# Binder substitutions against a DUF2442 domain protein

The target is a DUF2442 domain-containing protein from Cyanobacteriota.

Target sequence: MKRVTSYQALWRPQESKGHFWFTYYDGDRQRTEDLDAKSFRIILEILDTNKPIFADHTTSAVAVHWPDCDINTGAWA

Starting binder: DNLSKVKMTRYEKDGNTIYRFESDRFLAFIEVSVDPDDNGNPKYRVLAYREDPKKGRQKLGVYFTETEKEADAALDELKAPFLNAQ

In silico complex, binder last:
Amino acid sequence: MKRVTSYQALWRPQESKGHFWFTYYDGDRQRTEDLDAKSFRIILEILDTNKPIFADHTTSAVAVHWPDCDINTGAWA
Amino acid sequence: DNLSKVKMTRYEKDGNTIYRFESDRFLAFIEVSVDPDDNGNPKYRVLAYREDPKKGRQKLGVYFTETEKEADAALDELKAPFLNAQ
């Protein structure tokens, strides 16, 4: 996975499809495949955070992942 | 020390397979769902979330895959942070 530094979301109501553009820490960009409403909403909910966001830019599957560093808060250090 | 131990249990709920991860510090879940697409082909969703006493359910990560093998790999990837929490 690579850290996402910015993203753009587009929903097309007439087609009931949407997609995302991810920009990664190294400047690479990825367009997701078109997503149905259920999948698009799930990803939006994960992206609605102040926490770091990671996505898998190397697979055909859409992956968005909140890192485990927040589970291992500074209390572990 | 008991503070570093994470208990994992597996159960079925509403047709989904649920993996529950519990320690003194957090409560987290991975939900594996299978929904057919418009053509009847199985589509897998592997969703990780935690329960926060103040903020409620927080979705942490998701994979959408076409095969069970890919879903199993996604499950292994998503559970590692919970099992390695120290």

All structures and outcomes here reflect a computed view of the interface, not a laboratory measurement.

## Strand 5 and the contacts around target Lys38

Step 1. The starting binder is the first parent sequence. What happens on changing its tyrosine 63 to threonine?

Prediction: The variant is predicted to bind worse. Tyr63, on binder strand 5, rests against target Met1. Threonine suits a strand but may be too short to reach that methionine, and the variant has no reliable pose.

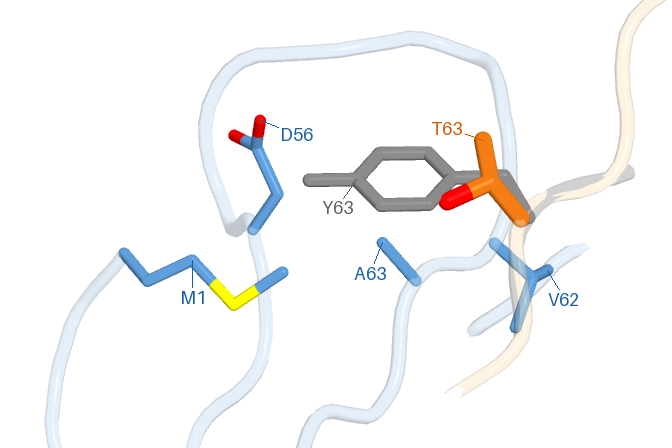
Tyrosine 63 (gray) to threonine (orange), overlaid on the parent pose, with target Met1, Asp56, Val62 and Ala63 in blue. Here and below, any dashes link polar atoms that lie close in one sampled model; the text goes by what most predictions agree on, which may be fewer bonds.

Step 2. How does the binder respond to changing leucine 60 to phenylalanine?

Prediction: Computed binding goes down. Leu60, also on strand 5, lies against target Trp66. Phenylalanine is hydrophobic too, yet the binder's placement becomes uncertain, suggesting that a rigid ring fits poorly here.

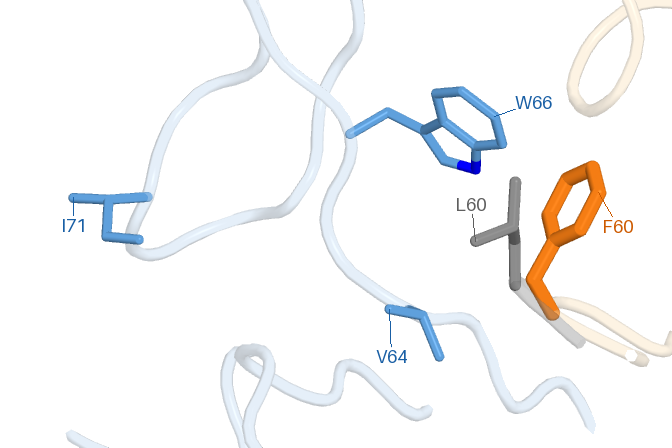
Leucine 60 to phenylalanine, near target Val64, Trp66 and Ile71.

Step 3. What follows from changing aspartate 35 to serine on binder strand 3?

Prediction: The substitution is predicted to be deleterious. Asp35 forms a salt bridge with target Lys38. Neutral serine cannot supply that charge pairing, which may be why no dependable complex emerges.

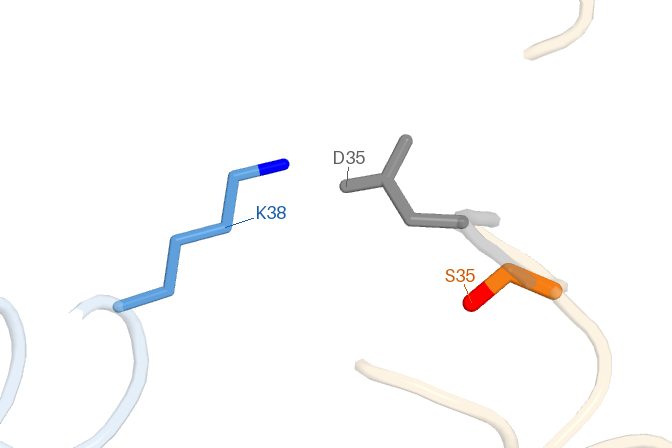
Aspartate 35 to serine, beside target Lys38.

Step 4. What if arginine 25 to threonine, aspartate 35 to tryptophan and phenylalanine 64 to methionine are combined?

Prediction: The result is a poorer predicted binder, with no settled pose. Binder loop residue Arg25 has no consistent partner, but Asp35 pairs with target Lys38, and Phe64 meets Ser39 and Ile43 on a target helix. Disturbing either contact could matter, and the effects cannot be separated.

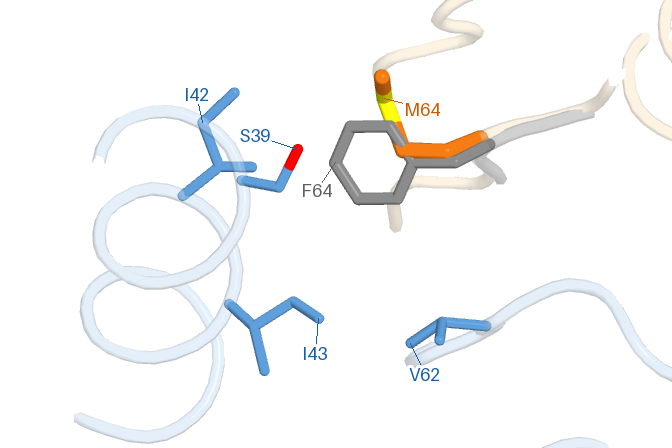
Phenylalanine 64 to methionine, overlaid on the parent pose, with target Ser39, Ile42, Ile43 and Val62.

Step 5. How do leucine 60 to asparagine, tyrosine 63 to isoleucine and glutamate 77 to valine fare together?

Prediction: The modelled interface deteriorates, and its geometry becomes uncertain. The side chains that meet target Trp66 and Met1 are both replaced, one by a polar amide. Lost packing is plausible, though a role for binder Glu77, on helix 1 and without a lasting target contact, is not excluded. The starting binder remains the parent sequence.

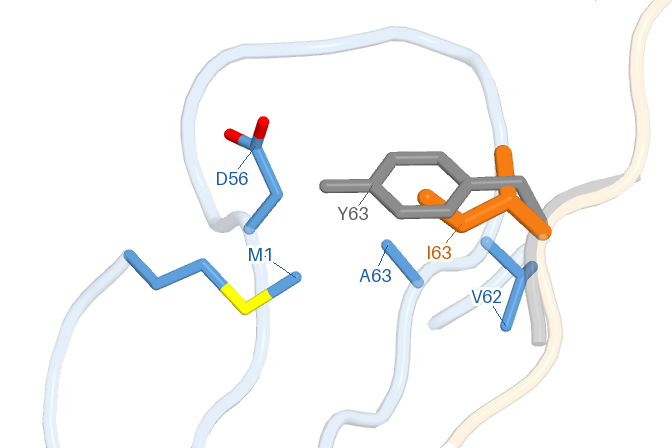
Tyrosine 63 to isoleucine, overlaid on the parent pose, with target Met1, Asp56, Val62 and Ala63.

Step 6. What is the effect of phenylalanine 64 to leucine on strand 5?

Prediction: This variant is predicted to bind better and becomes the parent sequence. Leu64 keeps the contact with target Ser39, gives up Ile43 and forms a backbone hydrogen bond with target Ser60. The binder shifts, bringing its Leu47 against target Ile42. Binder Arg45 trades a close approach to the like charge of target Lys38 for a salt bridge with Asp36 and a hydrogen bond to Ser39. The smaller hydrophobic side chain probably lets the backbones come together.

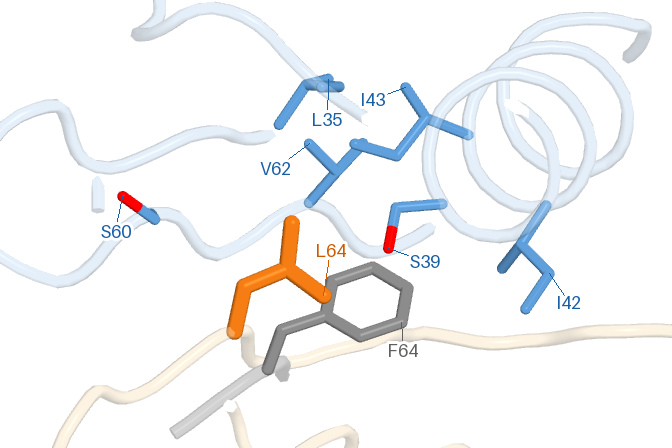
Phenylalanine 64 to leucine, among target Leu35, Ser39, Ile42, Ile43 and Ser60.

## Around target Trp66 and Trp76

Step 7. What does changing leucine 60 to lysine do?

Prediction: Computed binding goes up, and Lys60 is carried forward. In the parent sequence, Leu60 touches target Trp66 and makes a backbone hydrogen bond with target Val64. Lys60 lacks that bond and sits near the positive target Lys51, but lies against both Trp66 and Trp76.

The pose shifts, and binder Ala28 and Ile30 also reach target Trp76. Covering this ring may outweigh the costs, which include binder Arg45 nearing target Lys38 again and binder Lys59 leaving target Ile42.

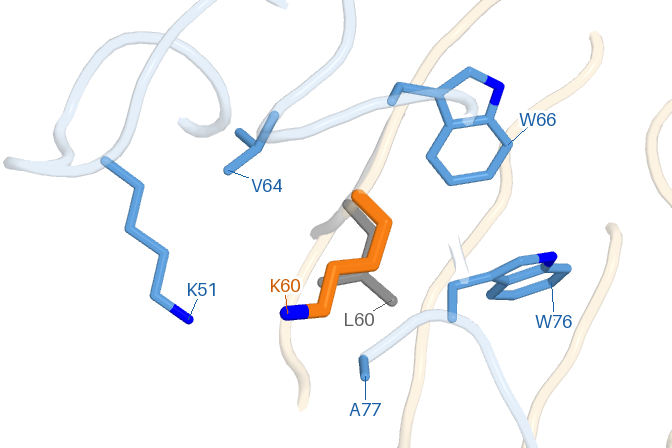
Leucine 60 to lysine, with target Lys51, Val64, Trp66 and Trp76.

Step 8. On binder helix 1, what comes of changing leucine 78 to isoleucine?

Prediction: The variant is a far poorer predicted binder. Leu78 sits against target Trp66, whereas the isoleucine variant cannot be placed reliably. The side chains are equal in size, so branching nearer the backbone may upset the packing or the helix.

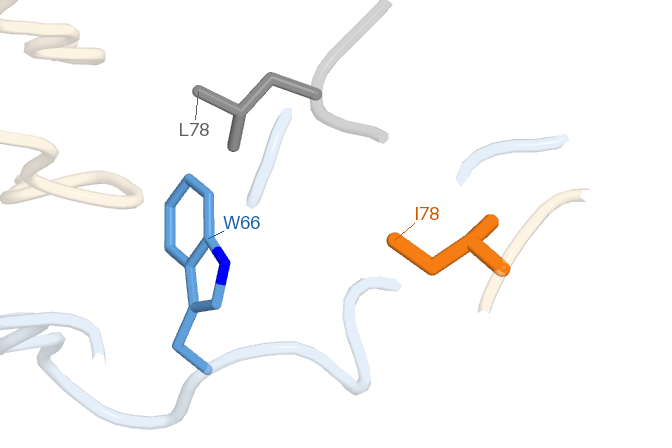
Leucine 78 to isoleucine, overlaid on the parent pose, beside target Trp66.

Step 9. What about phenylalanine 26 to valine together with phenylalanine 82 to valine?

Prediction: The modelled interface deteriorates sharply, leaving no clear pose. Phe26, in a binder loop, contacts target Thr73, and Phe82, on helix 1, contacts target Trp76. Valines offer much less surface and probably leave gaps, although neither substitution is tested alone.

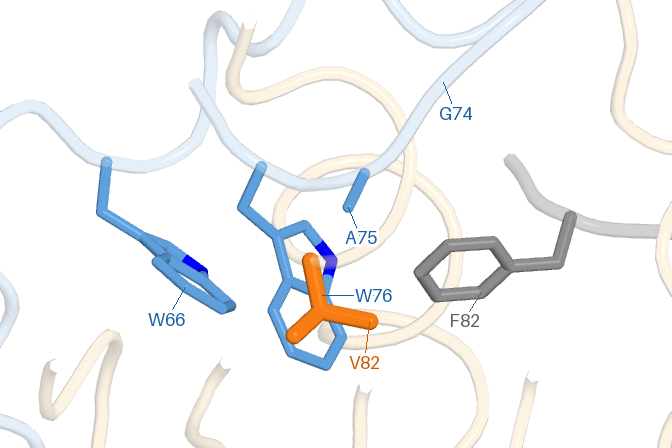
Phenylalanine 82 to valine, overlaid on the parent pose, with target Trp66, Gly74, Ala75 and Trp76.

## The binder sheet, the target helix and nearby residues

Step 10. How does aspartate 35 to tryptophan fare on its own?

Prediction: It is predicted to be strongly deleterious. Binder Asp35 now lies near the like charge of target Asp36 but still pairs with Lys38. Tryptophan removes the charge, adds bulk and yields no trustworthy pose. Taken with the serine of step 3, this suggests that the salt bridge is worth the nearby repulsion.

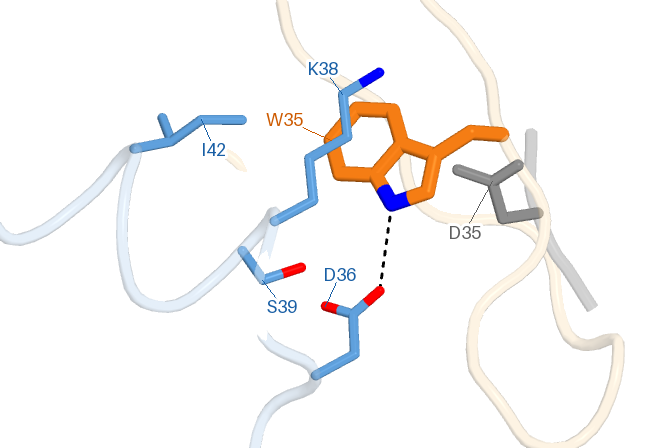
Aspartate 35 to tryptophan, near target Asp36, Lys38, Ser39 and Ile42.

Step 11. What results from phenylalanine 29 to tryptophan, arginine 45 to glycine and valine 62 to arginine?

Prediction: Computed binding goes down steeply, and the arrangement of the complex is unresolved. Binder Phe29 only grazes target Trp76, while Arg45, on strand 4, engages target Asp36, Lys38 and Ser39. Binder Val62 nestles among target Ile42, Ile43 and Ile46. A long, charged side chain in that greasy patch is a likely problem, but the other substitutions may contribute.

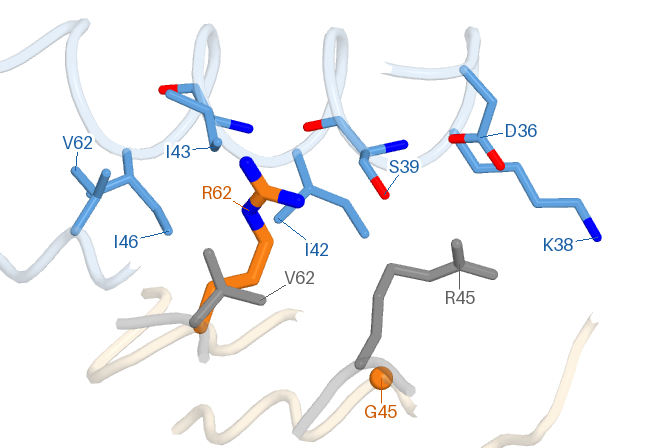
Valine 62 to arginine and arginine 45 to glycine, overlaid on the parent pose, with target Asp36, Lys38, Ser39, Ile42, Ile43 and Ile46.

Step 12. What happens on changing leucine 64 to histidine?

Prediction: The variant is predicted to bind much worse and has no convincing pose. Binder Leu64 contacts target Ser39, with hydrophobic target residues nearby. A polar ring may be costly to bury there. The parent sequence is still that of step 7.

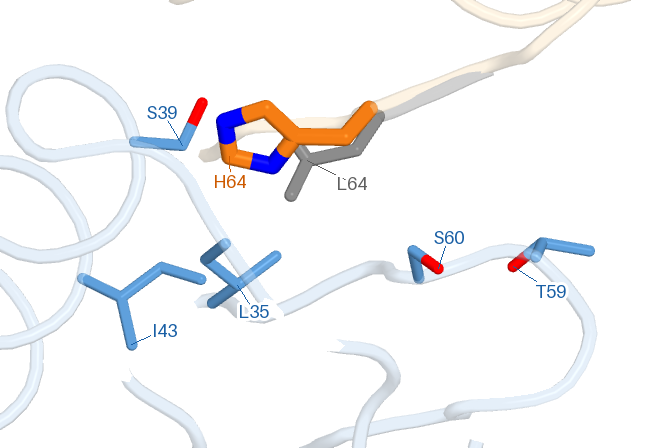
Leucine 64 to histidine, overlaid on the parent pose, with target Leu35, Ser39, Ile43 and Ser60.

Step 13. How does the binder respond to phenylalanine 29 to glycine plus glutamate 66 to lysine?

Prediction: The modelled interface improves, and both substitutions enter the parent sequence. Position 29, on strand 3, only brushes target Trp76 before and after. In a binder loop, Glu66 faces the like charge of target Glu33, whereas Lys66 forms a salt bridge with it.

Elsewhere, binder Arg50 gains a hydrogen bond to the backbone of target Trp76, and binder Lys59 and Lys60 meet target Ile42 and Ala77, respectively. Turning repulsion into attraction is an appealing explanation, but it is not isolated from the glycine substitution.

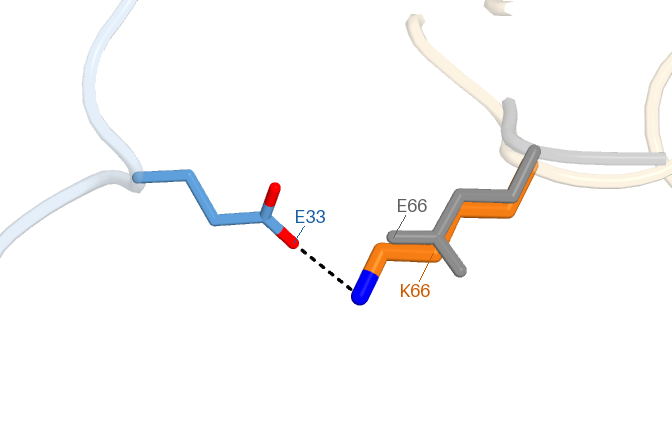
Glutamate 66 to lysine, beside target Glu33.

Step 14. What is the joint effect of arginine 45 to threonine, lysine 60 to leucine and glycine 61 to alanine?

Prediction: The combination is predicted to be beneficial and is carried forward. Binder Thr45 merely skims target Lys38 and Ile42, giving up arginine's bonds to Asp36 and Ser39 along with its repulsion from Lys38. Binder Leu60 keeps the backbone hydrogen bond to target Val64, which Lys60 has by now regained, and rests on Val64 and Trp66. It loses the contacts with target Ala77 and the repulsion from target Lys51. The methyl group of binder Ala61 settles on target Ala63, which glycine hardly reaches.

As the pose shifts, binder Ser33 hydrogen-bonds to target Lys38, binder Lys43 pairs with target Asp36, and binder Phe82 meets target Ile71. Binder Phe26 leaves target Thr73, and binder Ile30 and Ala48 leave target Trp76. Less repulsion and snugger strand packing may explain the gain, but no single substitution can claim it.

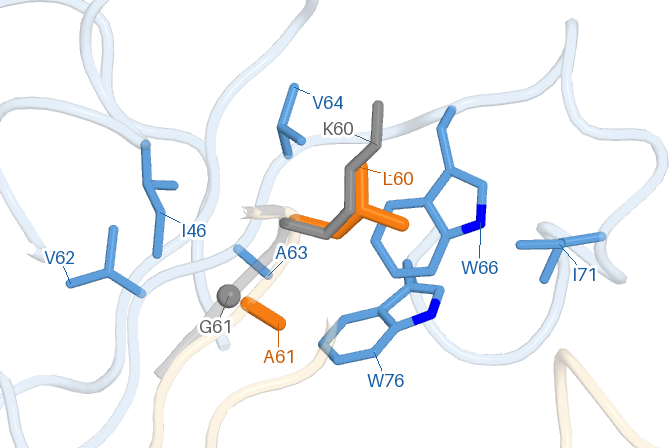
Lysine 60 to leucine and glycine 61 to alanine, with target Ile46, Ala63, Val64, Trp66 and Trp76.

Step 15. What follows from serine 33 to tyrosine, valine 62 to asparagine and lysine 66 to tyrosine?

Prediction: This is a much poorer predicted binder, with no reliable placement. The substitutions replace the serine bonded to target Lys38 and the lysine paired with target Glu33. They also put a polar amide where binder Val62 meets target Ile42 and Ile46 and bonds, backbone to backbone, with the target's own Val62. Any of these could be responsible.

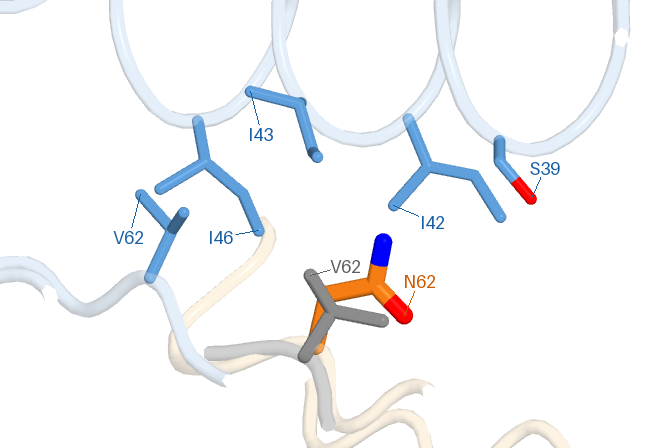
Valine 62 to asparagine, overlaid on the parent pose, with target Ile42, Ile43, Ile46 and Val62.

## Contacts near target Ile71 and Ile42

Step 16. What does proline 81 to alanine do in binder helix 1?

Prediction: It is predicted to be roughly neutral, and the parent sequence keeps proline. Pro81 touches target Ile71 and Trp76, while Ala81 retains only Ile71. Binder Phe82 and Ala85 pick up target Cys69, perhaps offsetting the loss.

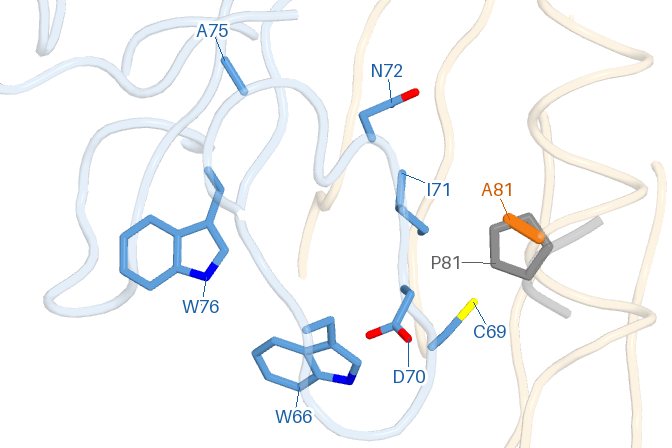
Proline 81 to alanine, near target Trp66, Cys69, Ile71 and Trp76.

Step 17. What comes of changing leucine 47 to phenylalanine on binder strand 4?

Prediction: Computed binding goes down sharply, so leucine stays. Both side chains make only glancing contact with target Ile42, and the contacts do not explain the result.

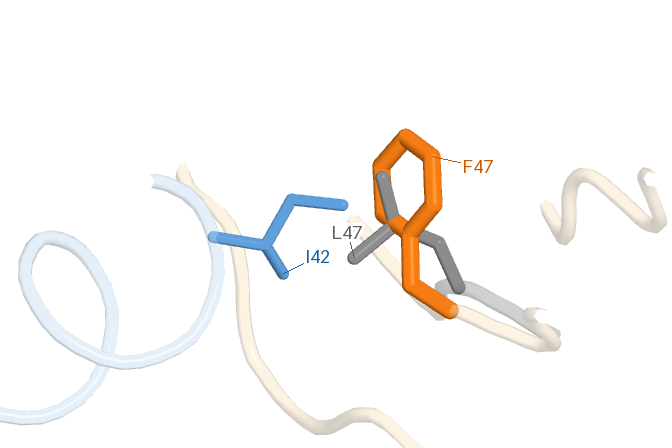
Leucine 47 to phenylalanine, beside target Ile42.

## The whole interface

The best design is that of step 14, which is predicted to bind far better than the start and has a confidently modelled interface. It carries Gly29, Thr45, Ala61, Leu64 and Lys66, with position 60 back at leucine.

Final binder: DNLSKVKMTRYEKDGNTIYRFESDRFLAGIEVSVDPDDNGNPKYTVLAYREDPKKGRQKLAVYLTKTEKEADAALDELKAPFLNAQ

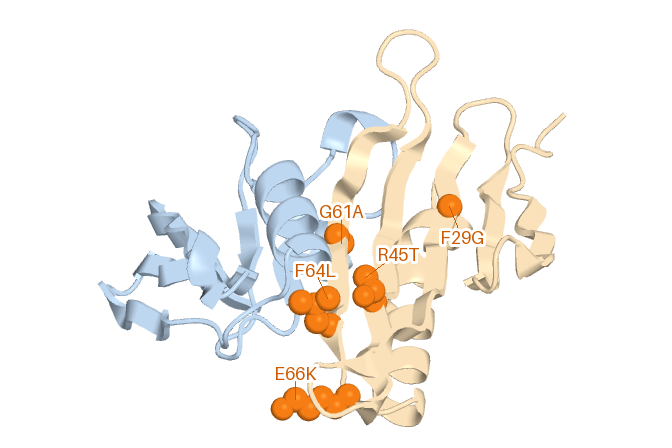
The final complex, with the target in pale blue, the binder in pale orange and side chains that differ from the start as orange spheres.

The predictions favor a binder whose strand 5 pairs with the target backbone, joining binder positions 60, 62 and 64 to target Val64, Val62 and Ser60. Along that strand they favor alanine at 61, a compact hydrophobic residue at 62 for the target's isoleucines, tyrosine at 63 for target Met1, and leucine at 64. Position 60 accepts leucine or lysine, both able to lay an aliphatic chain against target Trp66.

Around this core, the models favor complementary charges. Binder Asp35 and Asp38 pair with target Lys38 and Lys17, while binder Lys43, Arg50, Lys59 and Lys66 pair with target Asp36, Asp68, Glu45 and Glu33, respectively. On binder helix 1, nonpolar Leu78, Pro81 and Phe82 cover target Ile71 and Trp76, with alanine tolerated at 81.

Single substitutions in the binder argue against removing the charge at 35 and against phenylalanine at 47 or 60, threonine at 63, histidine at 64 and isoleucine at 78. The predictions also disfavor polar or charged residues at 62 and smaller ones at 26 and 82, though that evidence comes only from combined substitutions.